Side-chain replacements in a minibinder against a Sel1 repeat protein

The target is a Sel1 repeat protein from Bacteroidota.

Target sequence: MKGNSIYLKAKVVHEKMYELSGQIKEEEKEIIYNEYFTLIKKAAHLGHPDAQYDLAQQYETMNYLSVENPKYNPAKCIFWYTRACAQNHAAAFNNLAAFYESGIGCEKDLEKALMLYKKSADLGDSLGKENYKIMEQQLRS

Starting binder sequence: LDMSNEELYDMIEGVEQSIKEVKEMIAELEKNLEKKAHRDLIAILKDELQDLKDILAELKGSIR

Predicted structure:
């Protein structure tokens, strides 16, 4: 898998931040986070599907400190989730569907959202299964 | 990263191919700049192109 060694290093760095949580200062968390972000960006560009999924999440509304994300960018979320979906990443389909359901960062498209939730469900994502069931019932009524 | 030169050359080739593909996508979108959707995607792709160029430079600098 392309970029797998880089991605695995990113996971170790990310886990270190949680292990040290509450024992390190905010500035130290930022240094560790920036190392993590750099590594997942490299792995994502090399084509690693889990890195592409993780990178998309770094542009969501809340950041690693659980506050509003200065990197918030729904268009970049959609871009990287779409790339992860091209490699059959189950959770990426669910998260991409939510953007089309809401119309945030793209034109709202409920039929496309339904199809993306179904794909997530078929790939075994538990949230995709739940969201597909809910949306299918809503569109039939 | 502790990679052999063979591994580095393989990654360089892959990143160079990605750069080529992104450049081709930008060129295609530039045929119709009146569409806002094309301009918005070009901006994202230019950011990604710069990231790929930075990664390529780092990989080439790691050759022993």
């Amino acid at each position: 898998m392309k970029g797998n060694s880089i991605y695995l290093k990113a996971k170790v760095v990310h886990e270190k931040m949680y292990e040290l949580s509450g024992q390190i200062k905010e500035e130290e968390k930022e240094i560790i986070y920036n190392e993590y972000f750099t590594l997942i960006k490299k792995a994502a560009h090399l084509g690693h599907p889990d890195a592409q999924y993780d990178l998309a999440q770094q542009y969501e509304t809340m950041n690693y400190l659980s506050v509003e994300n200065p990197k918030y960018n729904p268009a970049k979320c959609i871009f990287w989730y779409t790339r992860a979906c091209a490699q059959n990443h189950a959770a990426a389909f669910n998260n991409l569907a939510a953007f089309y359901e809401s119309g945030i960062g793209c034109e709202k498209d409920l039929e496309k959202a339904l199809m993306l939730y179904k794909k997530s469900a078929d790939l075994g994502d538990s949230l995709g299964k739940e969201n597909y069931k809910i949306m299918e019932q809503q569109l039939r009524s | 990263l502790d990679m052999s030169n063979e591994e580095l050359y393989d990654m360089i080739e892959g990143v160079e191919q990605s750069i080529k593909e992104v450049k081709e996508m930008i060129a295609e979108l530039e045929k119709n700049l009146e569409k806002k959707a094309h301009r918005d995607l070009i901006a994202i792709l230019k950011d990604e192109l710069q990231d790929l160029k930075d990664i390529l430079a780092e990989l080439k600098g790691s050759i022993r």

All structures and binding outcomes here are computed, and none comes from a measurement.

The starting binder is our first template, the best design so far. Take Y to E at position 9, A to E at position 27 and I to L at position 63, where no original residue steadily touches the target. Tell me, do these replacements compromise predicted binding?

Result: No, predicted binding is intact, and the template stays. The new residues make no steady contact either, which probably explains the tie.

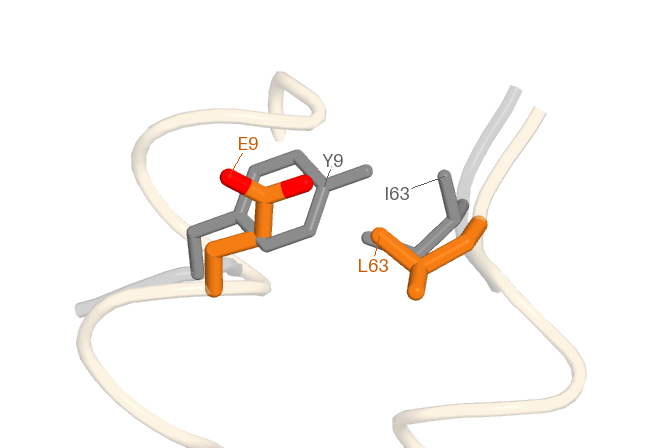
Y to E at position 9 and I to L at position 63, with old side chains gray, new ones orange and no target residue, otherwise blue, near enough to draw. Dashes in these pictures mark polar contacts in a single prediction; the text follows the consensus of the predictions, so the two can differ.

On the binder's second helix, E48 hydrogen-bonds to target H45 and W80, while D51 and E58 form salt bridges with target K41 and K42, respectively. Are E to Q at position 48, D to R at position 51 and E to Y at position 58 tolerated without loss of modelled affinity?

Result: No, modelled affinity falls sharply, and the binder cannot be placed reliably. Losing three acids that face a lysine-rich surface is a likely cause, though their shares cannot be separated.

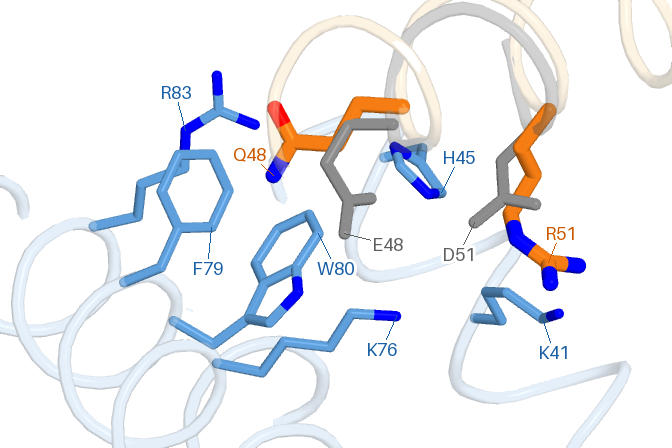
E to Q at position 48 and D to R at position 51, overlaid on the template's pose near target K41, H45 and W80.

Binder L41, in the second helix, rests against target F79. Rank L to F at position 41 against the template: which is predicted to bind more strongly?

Result: Neither; they look equivalent, so leucine stays. Phenylalanine meets the same target ring, apparently gaining nothing from its extra size.

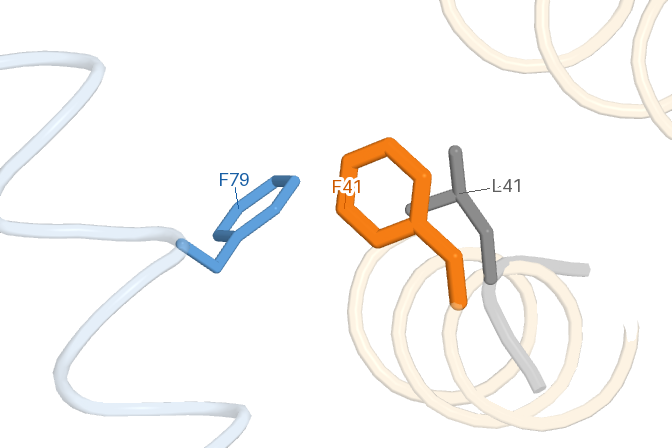
L to F at position 41, beside target F79.

Binder D51 pairs with target K41 and also hydrogen-bonds to target H45. Does D to Q at position 51, alone, make a better binder in the prediction?

Result: No, a worse one, with no dependable bound arrangement. Glutamine can form hydrogen bonds but is longer and neutral, suggesting that this site prefers a short acid.

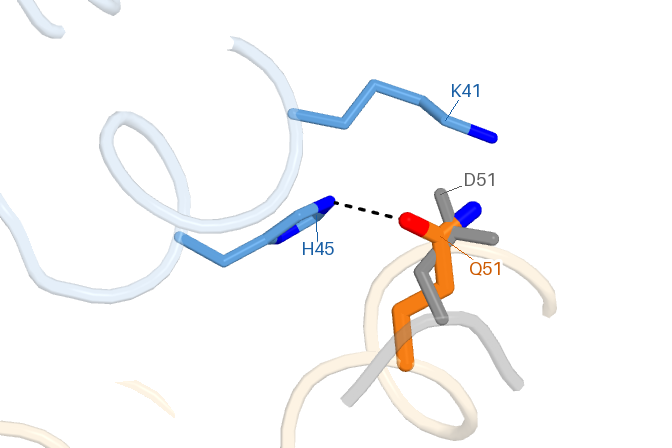
D to Q at position 51, with target K41 and H45.

Now combine E to R at position 48, L to Y at position 52 and E to I at position 58. Binder E48 touches target H45, F79 and W80, binder L52 touches target H45, and binder E58 pairs with target K42. Does predicted binding suffer?

Result: Yes, it is predicted to suffer severely, and no clear placement emerges. Reversing one negative charge and deleting another may be responsible, but this design cannot judge any one replacement.

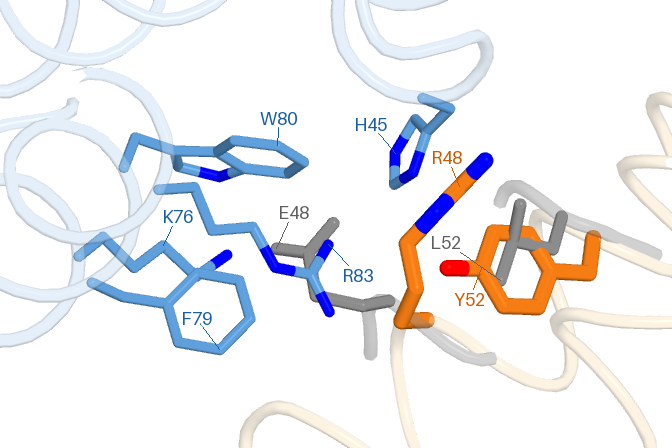
E to R at position 48 and L to Y at position 52, overlaid on the template's pose near target H45, F79 and W80.

The binder's terminal L1 touches target K9, its first-helix S18 grazes target H45, and its second-helix I44 lies against target A75 and F79. Does computed affinity survive L to I at position 1, S to Y at position 18 and I to L at position 44?

Result: No, computed affinity drops, and the binder's position becomes uncertain. Added bulk or altered branching could spoil the fit, but there are no reliable contacts to tell us.

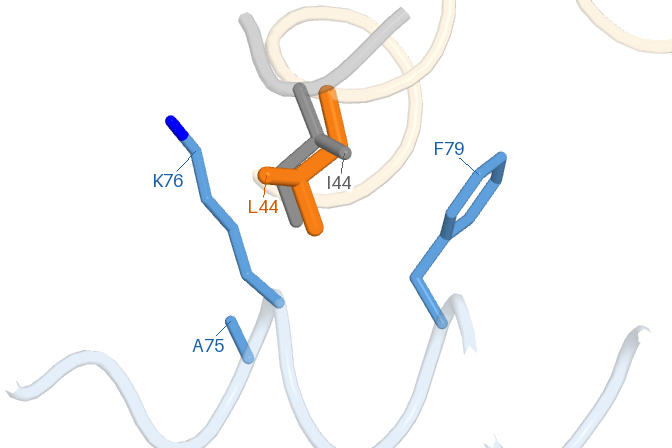
I to L at position 44, with target A75, K76 and F79.

Consider E to M at position 48, D to S at position 51 and I to W at position 55. Both binder acids hydrogen-bond to target H45, and binder I55 sits against target K42 and H45. Which is expected to bind more strongly, this design or the template?

Result: The template, by a wide predicted margin. The design finds no convincing pose, perhaps because two acids are gone, perhaps because tryptophan crowds its site.

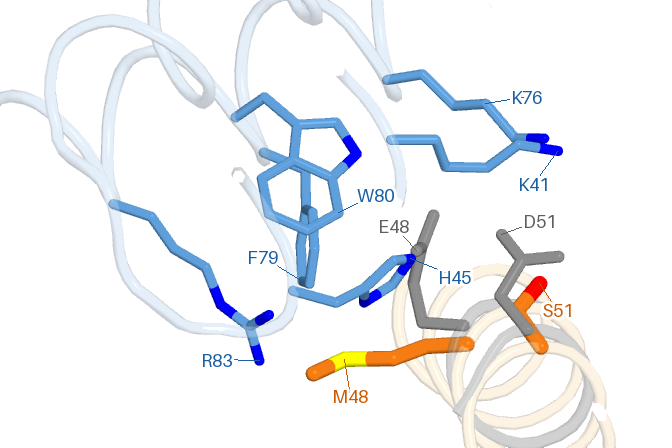
E to M at position 48 and D to S at position 51, overlaid on the template's pose near target K41, H45 and W80.

Return to binder L52, which leans on target H45 from the second helix. Does L to Y at position 52, by itself, improve predicted binding?

Result: Yes, the predicted gain is large, and this design becomes the template. Y52 still touches target H45, but the binder shifts. Its first helix gains a hydrogen bond from S18 and a salt bridge from E21, both to target R83, and its V22 meets target F79. Packing is lost between binder I44 and target F79, and between binder E48 and target H45. The larger ring seems to favor a pose that engages both helices. The earlier triple containing this tyrosine therefore probably suffered from its other replacements.

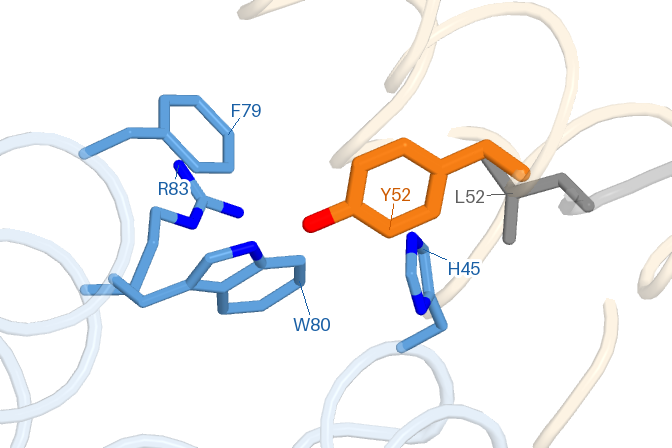
L to Y at position 52, with target H45, F79, W80 and R83.

In this pose, binder I44 rests against target K76. Tell me, does I to A at position 44 compromise modelled binding?

Result: It doesn't; modelled binding strengthens, and the alanine joins the template. A44 touches target A75 and K76, binder L41 reaches target A75, and binder loop residue K35 gains a salt bridge with target E107. A small side chain plausibly lets the helix settle closer.

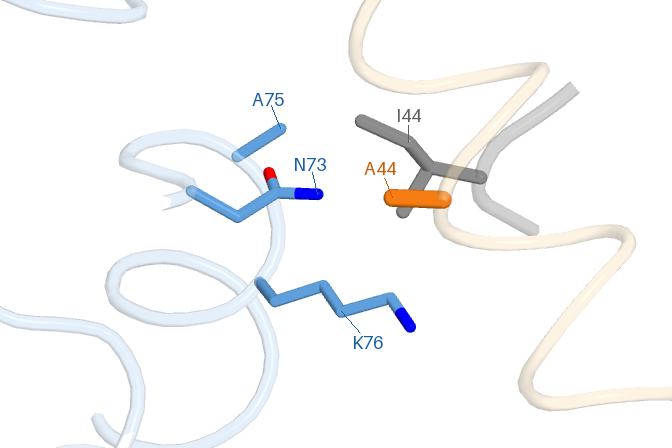
I to A at position 44, with target N73, A75 and K76.

Binder Y52 now lies against target H45, F79 and W80. Is Y to D at position 52 tolerated without loss of predicted affinity?

Result: No, much of the predicted affinity is lost. Aspartate hydrogen-bonds to target H45 but leaves the other two rings. Binder E48 regains packing against target H45, while binder I55 loses target L46. A small charged group apparently cannot replace a broad aromatic face.

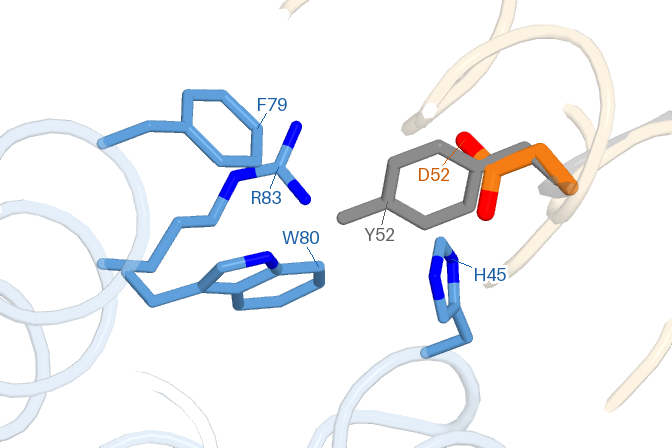
Y to D at position 52, with target H45, F79, W80 and R83.

Binder A37, early in the second helix, only brushes target loop residues G105 and C106. Rank A to S at position 37 against the template: which has the stronger computed binding?

Result: Neither; they compute about the same, and alanine stays. Serine brushes the same residues, probably too lightly for its hydroxyl to matter.

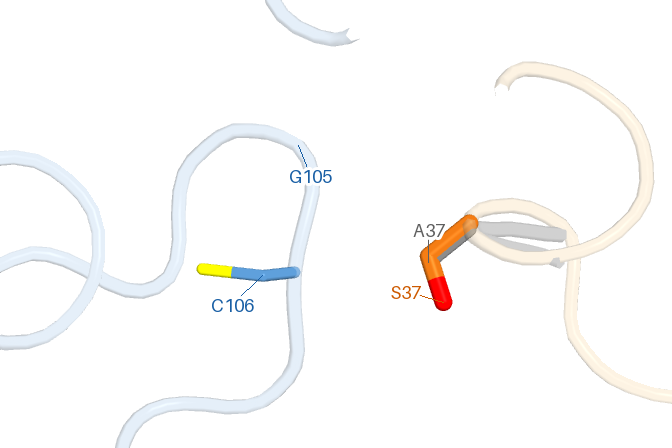
A to S at position 37, near target G105 and C106.

Binder E21 forms the first helix's salt bridge with target R83. Is E to Q at position 21 predicted to make a better binder?

Result: No, the prediction is much the same, and glutamate stays. Glutamine hydrogen-bonds to the same arginine, so a neutral polar partner seems sufficient here.

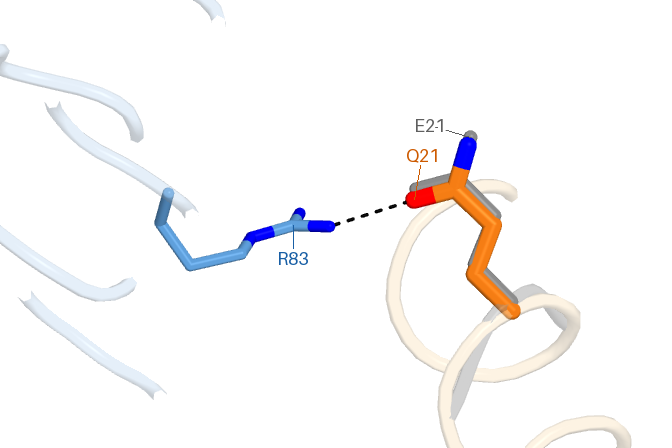
E to Q at position 21, beside target R83.

Late in the second helix, binder L59 contacts target L46. Does L to Y at position 59 weaken predicted binding?

Result: No, predicted binding holds level, and the template is unchanged. The tyrosine touches target K42 and L46, but binder I55 loses its contact with that leucine. The gain and loss may cancel.

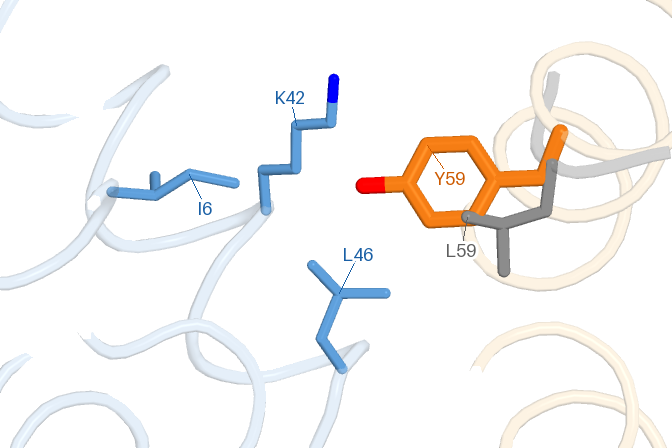
L to Y at position 59, with target I6, K42 and L46.

Binder M11, in the first helix, touches target K2 and L46, and binder L41 touches target A75. Binder E48 hydrogen-bonds to target H45 and W80 and now pairs with target K76. Are M to Y at position 11, L to V at position 41 and E to W at position 48 tolerated at no cost in modelled affinity?

Result: No, modelled affinity is far lower, and the pose shifts. Y11 meets target K42 and H45, V41 skims target G105 and C106, and W48 lies against target K76, F79 and W80. The binder's first helix gains contacts while its A44 and L45 lose theirs. Losing the glutamate's polar bonds is a plausible cause, though it is not isolated.

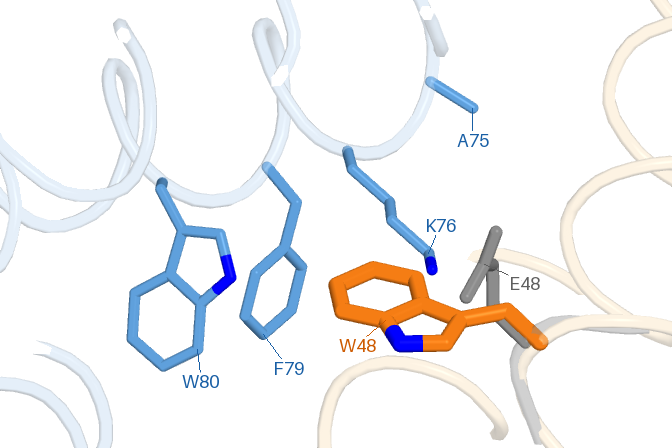
E to W at position 48, with the template overlaid on the new pose near target A75, K76, F79 and W80.

Next come V to P at position 15, D to R at position 40 and Y to L at position 52. Binder V15 grazes target H45 and L46, binder D40 grazes target A75, and binder Y52 contacts target H45, F79 and W80. Which is predicted to bind more strongly, design or template?

Result: The template is predicted to be far stronger. P15 touches target L46, R40 remains marginal, and L52 keeps only target H45. Binder I55 and L59 both lose target L46. The missing aromatic ring is a likely contributor, and proline may also distort the first helix.

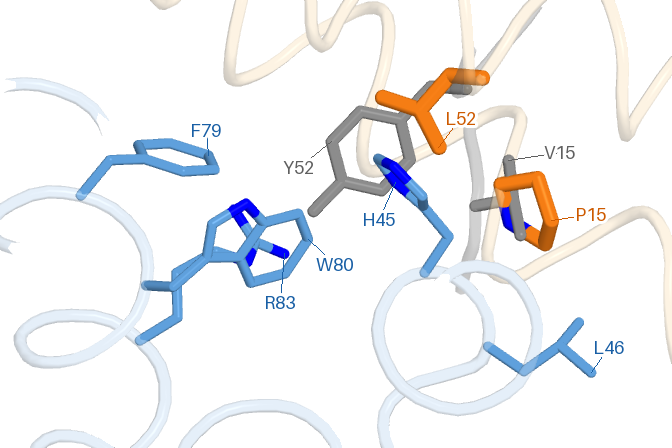
Y to L at position 52 and V to P at position 15, with target H45, L46, F79 and W80.

Binder M11 contacts target K2 and L46, binder L41 contacts target A75, and binder I55 contacts target H45 and L46. Do M to S at position 11, L to A at position 41 and I to L at position 55 make a better predicted binder?

Result: Yes, the prediction improves, and all three enter the template. S11 and A41 make only glancing contact, while L55 spans target K42, H45 and L46. Leucine may fit this patch better, and it generally suits helices better than isoleucine, but no single replacement can take the credit.

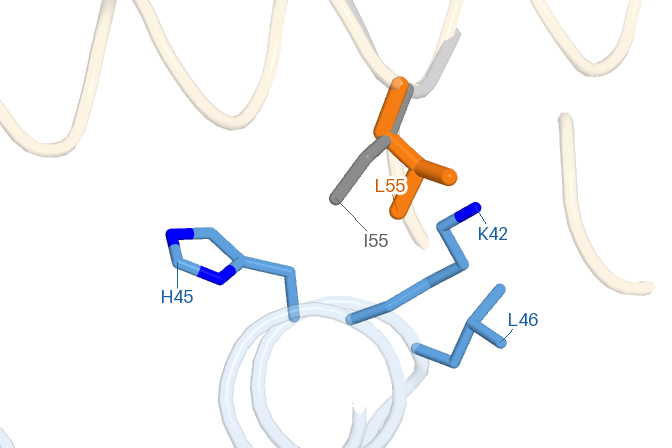
I to L at position 55, with target K42, H45 and L46.

That design is the best overall. It differs from the start by carrying S11, A41, A44, Y52 and L55, and is predicted to bind far better, with a confidently modelled interface.

Final binder sequence: LDMSNEELYDSIEGVEQSIKEVKEMIAELEKNLEKKAHRDAIAALKDELQDYKDLLAELKGSIR

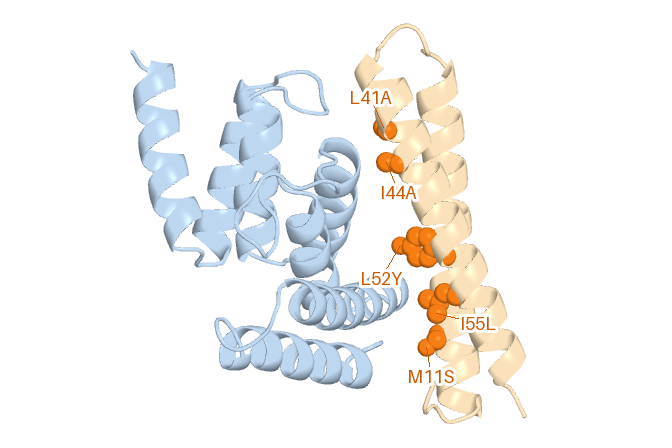
The final complex, with the target pale blue, the binder pale orange and side chains that differ from the start as orange spheres.

So what does this target want? The predictions favor a second helix that offers acids to the target's lysines: binder D47 to K76, D51 to K41 and E58 to K42, with binder E48 hydrogen-bonding to target H45 and W80. Of these acids, only D51 is tested alone. They also favor tyrosine at binder position 52, beside target H45, and a small alanine at position 44, against target A75 and K76.

Around that center, the favored design covers target F79 with nonpolar binder V22, M25 and L45, and target L46 with binder M3, L55 and L59. Polar binder residues at 18 and 21 meet target R83, and binder K35 pairs with target E107. Binder positions 21, 37, 41 and 59 allow some latitude. The predictions discourage trading the acid at 51 for glutamine, placing aspartate at 52, and combinations that remove the glutamate at 48 or put proline in the first helix.